The target was a 4-hydroxybenzoyl-CoA thioesterase family active site protein from Geobacteraceae.

Target sequence: MEQFRYYLRVRYYECDAQKVVYNANYANYAGLATTEFLRTLAGWDLLQGDLDFMLVSQNVQWRSPARFDEVLEISVAVKEVGNSSLTIVTDFRSAGKDAVIASAETVRVLVDAKTLQKVEIPPELRRAFEKGAPGVVMDHAGYLQLDDFVFS

Starting binder sequence: MKTEKEYEKLFLFLRRRAAKSGMRFTSMKAFLDFYERHKKNLSYLKEILSDEQIKELSEVYDYFVILKQ

Predicted complex (target, then binder):
């Protein structure tokens, strides 16, 4: 199943002296990709309205380094939708390669933006998470060329 | 009223315009599904398309999703 994809180019500031991405920046990259994913699903009501997601846990696994000026392809998938919780997996690849070089599992809880109390995920939002965003790509690296139109 | 070919050409134009802001769609279905999610609150569509282009996208959606059914 085609997943939402986010492309970014690794910048010098994100790396150590050997031009290898600091491990902590994978958490930041996961946040960037997830924010764009959520924008495509829920629109402004989720990001601007009375509801917000709070990050409650994150697990990051690092397998291979990424380097300065490399383009990362980050896939975003919903693993689980609970009553108030959302579990998202982000897999990191060097663009154009199949190997996963890092992966993050992130748990967020839907809350009232003012009180920070948990709220149940509304049915329409639950359906959006279950569909995901197949075929949607946010290319902040300028990596992809425009593909020819396909009717099927 | 446009022909199907004219709507296909318009779709390709709109896809190219969205791509200038970094938002790409691998199929017509992906783009029209995205429009369907955002048509009730245009804020995000306005970040990637002009008001005229959003109107044109609504016409493409009406043709391929509603009328052609």
């Amino acid at each position: 199943m085609e997943q939402f994809r986010y492309y970014l180019r690794v910048r010098y500031y994100e790396c150590d002296a050997q031009k290898v991405v600091y491990n902590a920046n994978y958490a930041n990259y996961a946040g960037l990709a997830t924010t764009e994913f959520l924008r495509t699903l829920a629109g402004w009501d989720l990001l601007q309205g009375d509801l917000d997601f709070m990050l409650v846990s994150q697990n990051v696994q690092w397998r291979s380094p990424a380097r300065f000026d490399e383009v990362l392809e980050i896939s975003v998938a919903v693993k689980e939708v609970g009553n108030s919780s959302l579990t998202i997996v982000t897999d990191f690849r060097s663009a154009g390669k199949d190997a996963v070089i890092a992966s993050a599992e992130t748990v967020r809880v839907l809350v009232d933006a003012k009180t920070l109390q948990k709220v149940e995920i509304p049915p329409e939002l639950r359906r959006a998470f279950e569909k995901g965003a197949p075929g949607v790509v946010m290319d902040h690296a300028g990596y992809l060329q425009l593909d020819d139109f396909v009717f099927s | 009223m446009k022909t199907e070919k004219e709507y296909e050409k318009l779709f390709l134009f709109l896809r190219r315009r969205a791509a200038k802001s970094g938002m790409r769609f691998t199929s017509m279905k992906a783009f029209l599904d995205f429009y369907e999610r955002h048509k009730k609150n245009l804020s995000y569509l306005k970040e990637i398309l002009s008001d005229e282009q959003i109107k044109e996208l609504s016409e493409v959606y009406d043709y391929f999703v509603i009328l052609k059914q």

All structures described here were computer models, and the effects on binding were predicted by scoring those modelled interfaces; nothing was measured.

**Step 1: Met28Ser**

The mutation Met28Ser, at the start of the binder's second helix, was inferior to the parent sequence by the score, so Met28 was kept. In the parent sequence, Met28 lay against Phe151 of the target. Ser28 still touched Phe151 and added a side-chain hydrogen bond to the backbone of target Ser152. The likely reason is that a small, polar serine offered less hydrophobic surface to the aromatic ring, which the new hydrogen bond did not offset.

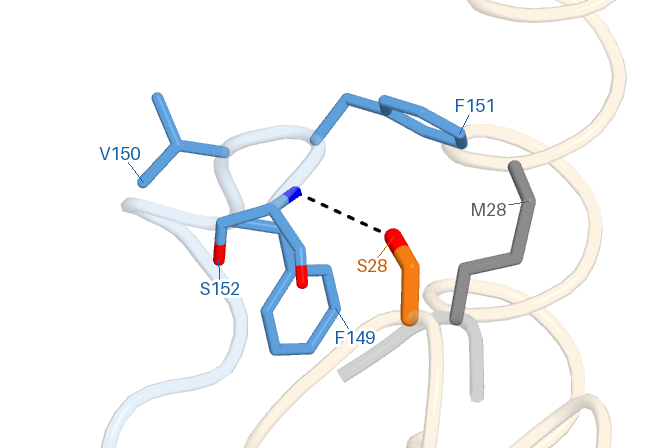
Met28Ser in close-up, with the old side chain in gray, the new one in orange and target residues Phe149, Val150, Phe151 and Ser152 in blue. These views use one predicted model apiece and draw its polar contacts as dashes; the description keeps to bonds found in a majority of the models.

**Step 2: Glu8Ala**

Glu8Ala, in the first helix of the binder, was far less likely to bind, by the model, and the parent sequence stood. Glu8 had rested against target Phe151. With Ala8 the model gave no reliable placement of the binder, so there were no new contacts to compare. Alanine is smaller and uncharged, but the loss of one contact at the edge of the interface does not obviously explain so large a drop.

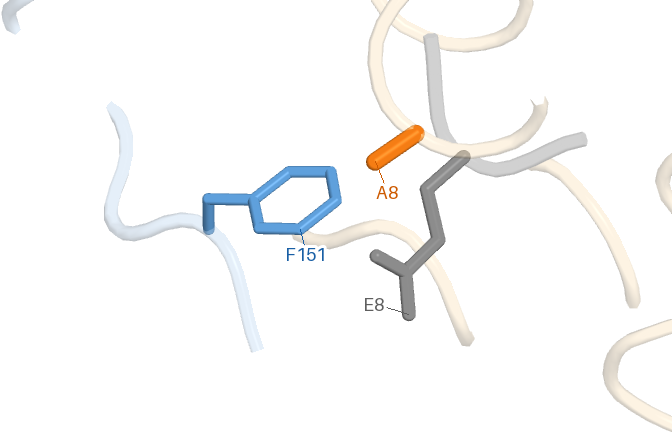
Glu8Ala in close-up, with target residue Phe151.

**Step 3: Arg24Phe**

Predicted binding was greatly improved by Arg24Phe, in the binder's first strand, and the mutation was carried forward. Arg24 had formed a salt bridge with target Asp139, a side-chain hydrogen bond to the backbone of Leu144, and a contact with the Leu144 side chain. Phe24 gave up both polar interactions but lay against Asp139, Leu144, Gln145, Leu146 and Phe149 of the target. The backbone hydrogen bond between residue 24 and target Val137 was present in both. The gain probably came from placing an aromatic side chain among largely hydrophobic neighbors.

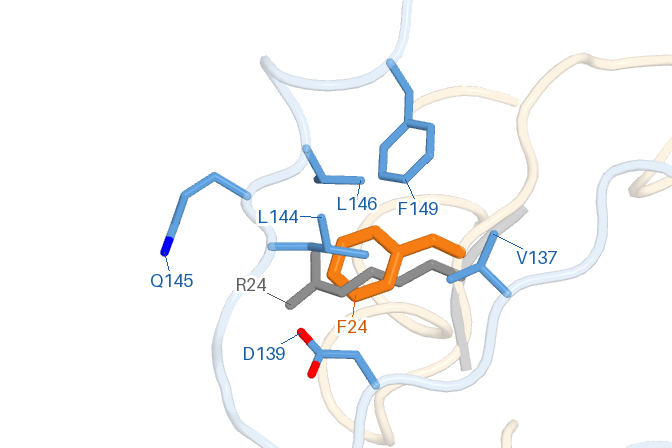
Arg24Phe in close-up, with target residues Val137, Asp139, Leu144, Gln145, Leu146 and Phe149.

**Step 4: Arg15Phe**

Arg15Phe, in the first helix, left predicted binding essentially unchanged and was not adopted. Arg15 had contacted target Leu146; Phe15 reached Leu146, Phe149 and Phe151. At the same time, the binder's Ala19 lost its contact with Leu146, and Phe24 lost those with Gln145 and Leu146. The new hydrophobic contacts may simply have been balanced by the ones given up nearby.

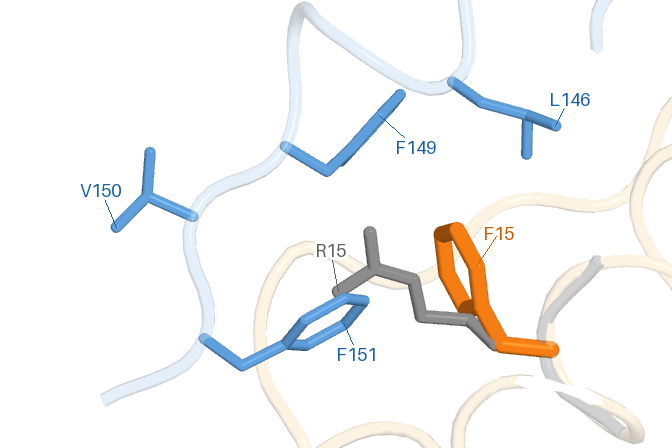
Arg15Phe in close-up, with target residues Leu146, Phe149, Val150 and Phe151.

**Step 5: Phe24Lys**

The predicted effect of Phe24Lys was strongly negative, and Phe24 stayed in the parent sequence. Lys24 kept the backbone hydrogen bond with target Val137 and still touched Asp139, Leu146 and Phe149. It also gained a salt bridge with Asp139 and a side-chain hydrogen bond to the backbone of Leu144, but its packing against Leu144 and Gln145 was gone. Lysine's charge and lack of an aromatic ring probably suited this mostly hydrophobic site poorly, even with an acidic partner in reach.

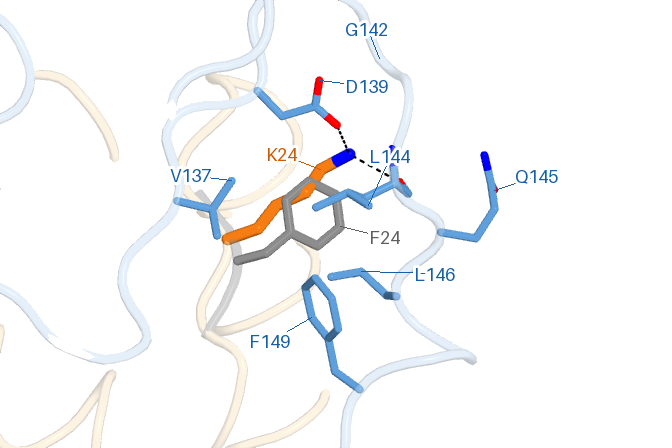
Phe24Lys in close-up, with target residues Val137, Asp139, Gly142, Leu144, Gln145, Leu146 and Phe149.

**Step 6: Glu8Arg**

Glu8Arg was superior by the score, and Arg8 entered the parent sequence. The change reversed the charge at this position in the first helix, yet neither Glu8 in the current parent sequence nor Arg8 made a lasting contact with the target. The one recorded gain lay elsewhere, where the binder's Glu47 formed a salt bridge with target Arg39. The contacts of residue 8 itself therefore do not explain the improvement.

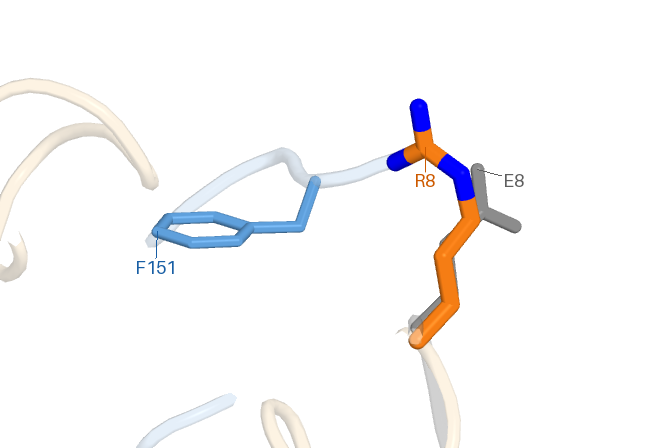
Glu8Arg in close-up, with target residue Phe151.

**Step 7: Ser21Lys**

With Ser21Lys, near the end of the first helix, the model saw no real difference in binding, and Ser21 was retained. Both the short, polar serine and the long, charged lysine made only marginal contact with target Met138. Elsewhere, the binder's Arg37 gained a side-chain hydrogen bond to the backbone of target Gly132. The neutral result fits a position that contributes little to the interface.

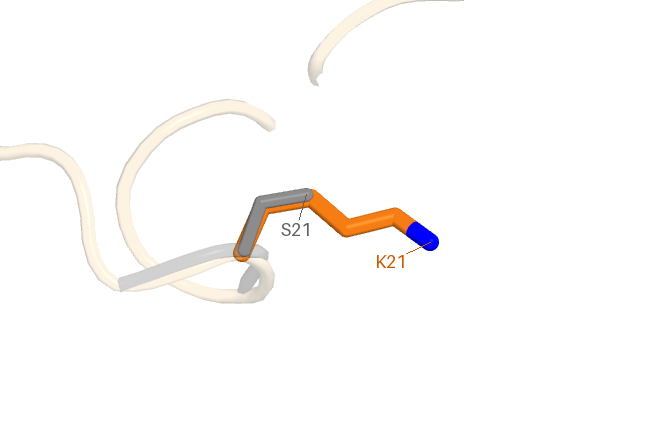
Ser21Lys in close-up, where no target residue is close enough to be drawn.

**Step 8: Met23Leu**

Met23Leu, in the first strand, was predicted to boost binding, and Leu23 was carried forward. Methionine and leucine are both hydrophobic, and each sat against target Met138. Around them, the binder's Arg37 gained a contact with target Ala42, and His38 gained a side-chain hydrogen bond to the backbone of Arg39, while the salt bridge between Glu47 and Arg39 was lost. The preserved contact with Met138 shows why leucine was tolerated, but not clearly why it scored higher.

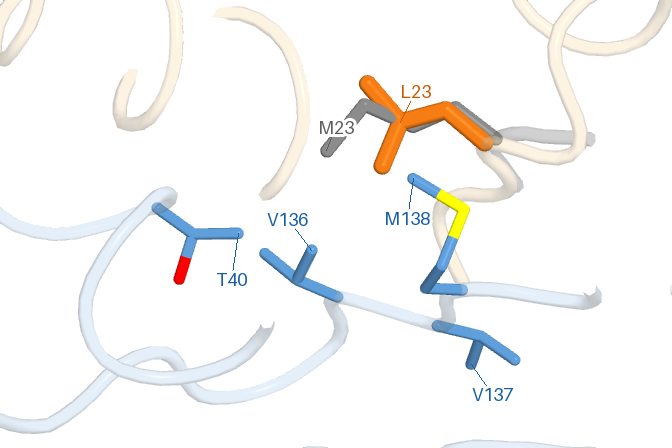
Met23Leu in close-up, with target residues Thr40, Val136, Val137 and Met138.

**Step 9: Ser27Arg**

Ser27Arg, in the loop before the second helix, was predicted to diminish binding severely, and it was dropped. Ser27 had only grazed target Phe151, whereas Arg27 formed a salt bridge with target Glu2. Three interactions disappeared elsewhere: the side-chain hydrogen bond from Arg15 to the backbone of Phe149, the contact of Met28 with Phe151, and the side-chain hydrogen bond from His38 to the backbone of Arg39. A long side chain in this loop may have disturbed the surrounding interface at a cost greater than the new salt bridge could repay.

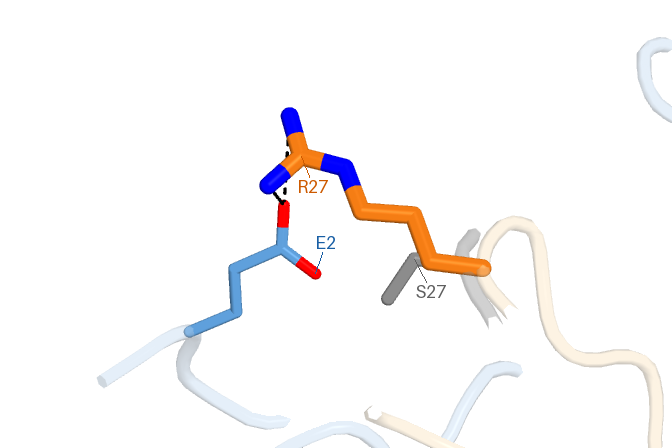
Ser27Arg in close-up, with the old binder laid onto the new pose and target residue Glu2 shown.

**Step 10: Arg8Ser**

Arg8Ser was predicted to bind about as well as the parent sequence, which was left as it was. Arg8 had touched target Ser152 only lightly, and Ser8 made no lasting contact. The binder's Arg37 also lost its contact with target Ala42. Since a small, uncharged residue did as well here, the arginine's charge and length were probably not essential.

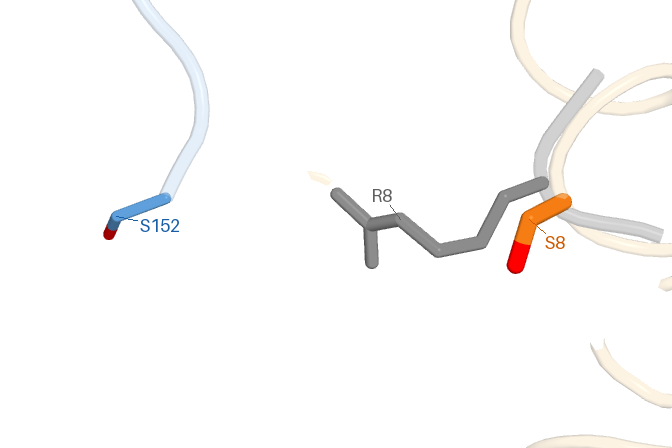
Arg8Ser in close-up, with target residue Ser152.

**Step 11: Ser27Phe**

Ser27Phe was far inferior by the score, and Ser27 remained. Serine had made only a slight contact with target Phe151. The phenylalanine variant had no dependable modelled pose, so its contacts cannot be read. Arginine had also failed at this position by a wide margin, so the shared problem may be size rather than charge.

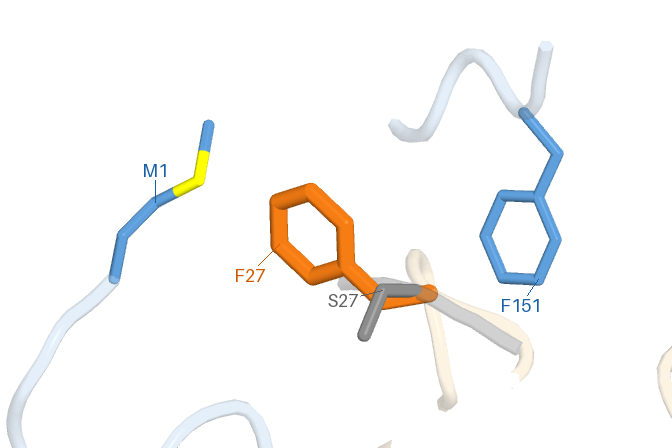
Ser27Phe in close-up, with the variant laid onto the parent's pose and target residues Met1 and Phe151 shown.

**Step 12: Phe34Arg**

Predicted binding was sharply reduced by Phe34Arg, in the second helix, and the parent sequence was kept. Phe34 had rested against target Thr40, but Arg34 hardly met it. Two side-chain hydrogen bonds were lost as well, from the binder's Arg37 to the backbone of Thr40 and from His38 to the backbone of Arg39. Replacing a hydrophobic aromatic with a charged side chain probably weakened this part of the interface.

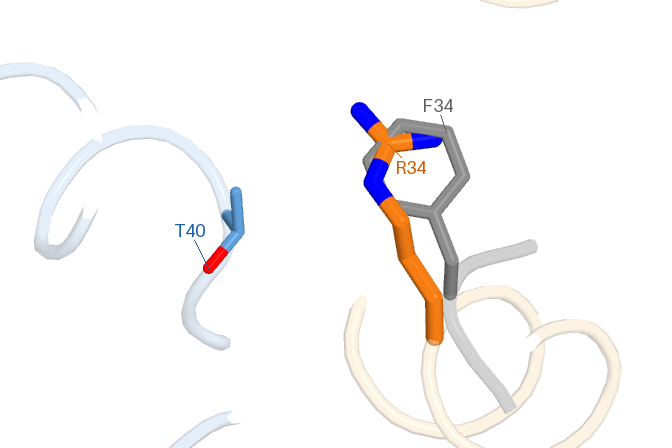
Phe34Arg in close-up, with target residue Thr40.

**Step 13: Arg16Ala**

Arg16Ala, in the first helix, had a neutral predicted effect and was not carried forward. Arg16 had lain against target Leu146, while the much shorter Ala16 only just reached it. The contact with Leu146 therefore seems to have added little, perhaps because other binder residues also covered that leucine.

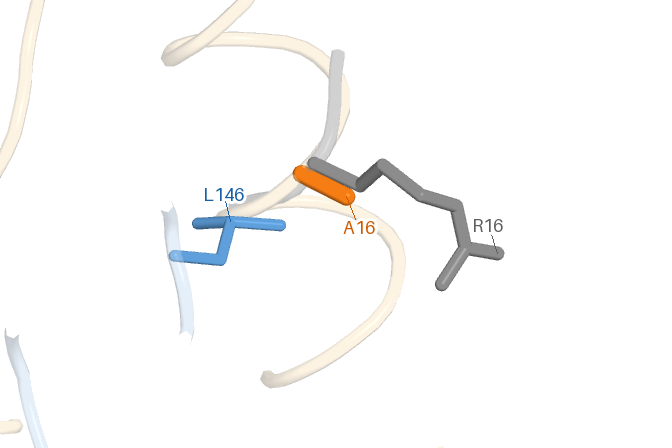
Arg16Ala in close-up, with target residue Leu146.

**Step 14: Arg15Lys**

Arg15Lys was scored level with the parent sequence, so Arg15 stayed. Arginine had contacted target Leu146 and Phe151 and made a side-chain hydrogen bond to the backbone of Phe149. Lysine kept the contact with Phe151 and hydrogen-bonded to the backbone of Asp148 instead. Nearby, the binder's Arg16 exchanged its contact with Leu146 for a salt bridge with Asp147, and the Thr26 side chain gained a hydrogen bond to the backbone of Gly135. Keeping the positive charge probably let one set of polar contacts replace another.

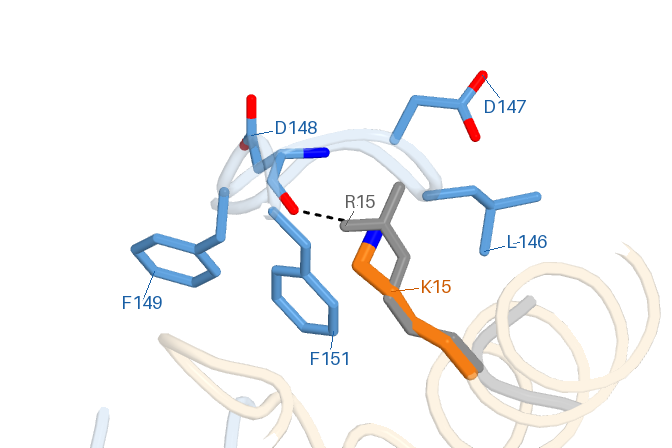
Arg15Lys in close-up, with target residues Leu146, Asp147, Asp148, Phe149 and Phe151.

**Step 15: Phe24Arg**

Phe24Arg was less likely to bind, by the model, and Phe24 was retained. Arg24 preserved the backbone hydrogen bond with target Val137 and the contacts with Leu144 and Phe149, and its side chain hydrogen-bonded to the backbone of Leu144 and Gln145. It lost the contacts with Asp139 and Leu146. The binder's Arg15 and Ala19 also came away from Leu146, and Arg37 from Ala42. As with lysine, added polar interactions apparently did not make up for the lost aromatic packing.

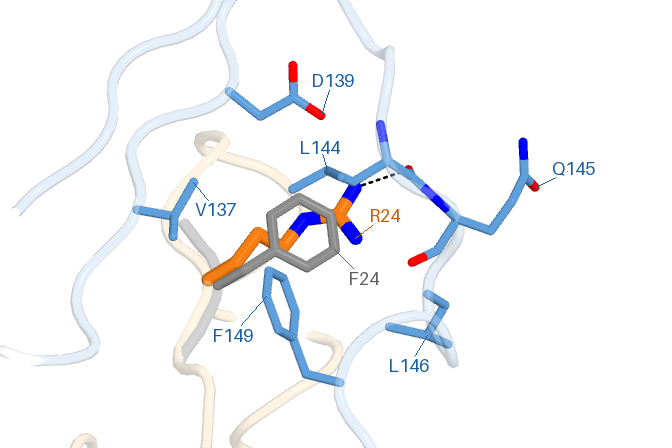
Phe24Arg in close-up, with target residues Val137, Asp139, Leu144, Gln145, Leu146 and Phe149.

**Step 16: Leu23Asp**

The predicted effect of Leu23Asp was strongly negative, and the parent sequence did not change. Leu23 had sat against target Met138. With Asp23 no trustworthy interface was modelled, so no replacement contacts can be described. A negative charge was probably a poor substitute for a hydrophobic side chain facing methionine.

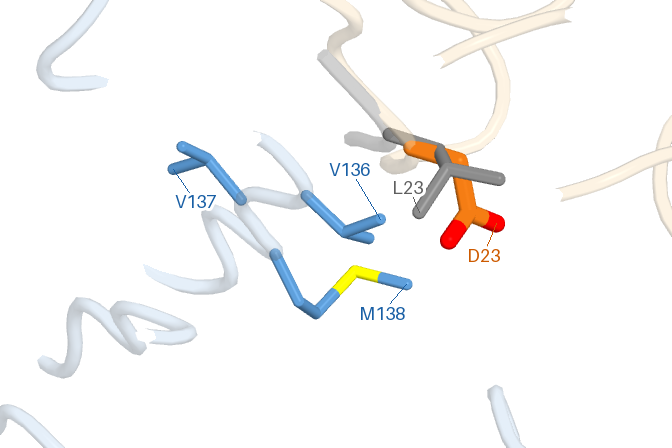
Leu23Asp in close-up, with the variant laid onto the parent's pose and target residues Val136, Val137 and Met138 shown.

**Step 17: Phe25Ser**

Phe25Ser, also in the first strand, was predicted to bind much more weakly, and Phe25 was kept. The phenylalanine had been in contact with target Val136. The serine variant gave no reliable pose. Losing a large hydrophobic side chain beside valine is a plausible cause.

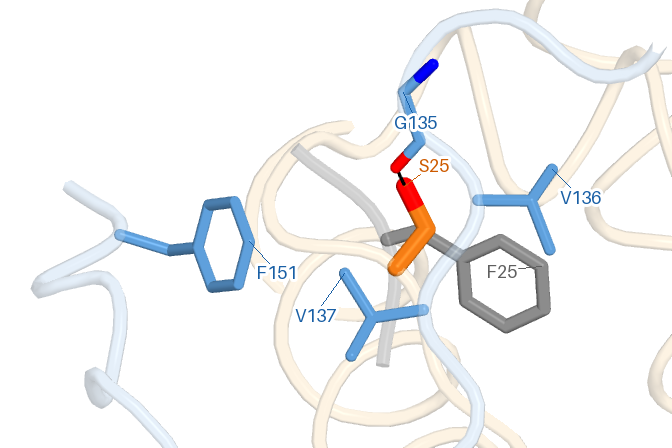
Phe25Ser in close-up, with target residues Gly135, Val136, Val137 and Phe151.

**Final design and lessons**

The best design overall was the parent sequence left after the last step. It carried Glu8Arg, Met23Leu and Arg24Phe, and was far superior to the starting design by the score.

Final binder sequence: MKTEKEYRKLFLFLRRRAAKSGLFFTSMKAFLDFYERHKKNLSYLKEILSDEQIKELSEVYDYFVILKQ

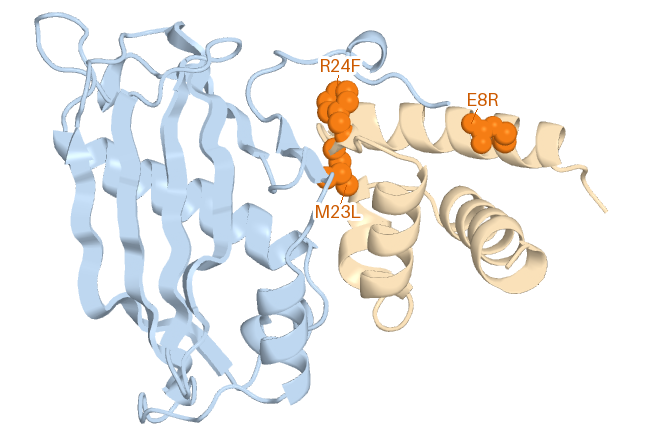
The whole final complex, with the target in pale blue, the binder in pale orange and the side chains that differ from the start as orange spheres.

The predictions favor a binder whose first strand presents hydrophobic side chains to target residues 136 to 139 and the neighboring loop. Position 24 mattered most clearly: phenylalanine, set among Asp139, Leu144, Gln145, Leu146 and Phe149, outscored both arginine and lysine, although each of those made extra polar contacts. Position 23 favored leucine over methionine, and aspartate there was strongly disfavored. Position 25 favored phenylalanine over serine.

In the second helix, the model favored hydrophobic side chains at position 28, against Phe151, and position 34, against Thr40. In the loop before it, position 27 favored a small serine; arginine and phenylalanine were both heavily penalized.

The first helix was more forgiving. Position 15 accepted arginine, lysine or phenylalanine, position 16 arginine or alanine, and position 21 serine or lysine, all with little predicted change. Position 8 remains unclear: arginine outscored glutamate and serine matched arginine, yet alanine scored very poorly in the starting design, and the contacts do not explain why.

On these predictions, the things to avoid are charged or small polar residues in the hydrophobic strand, bulky residues at position 27, and trading well-packed hydrophobic surface for a single salt bridge or hydrogen bond.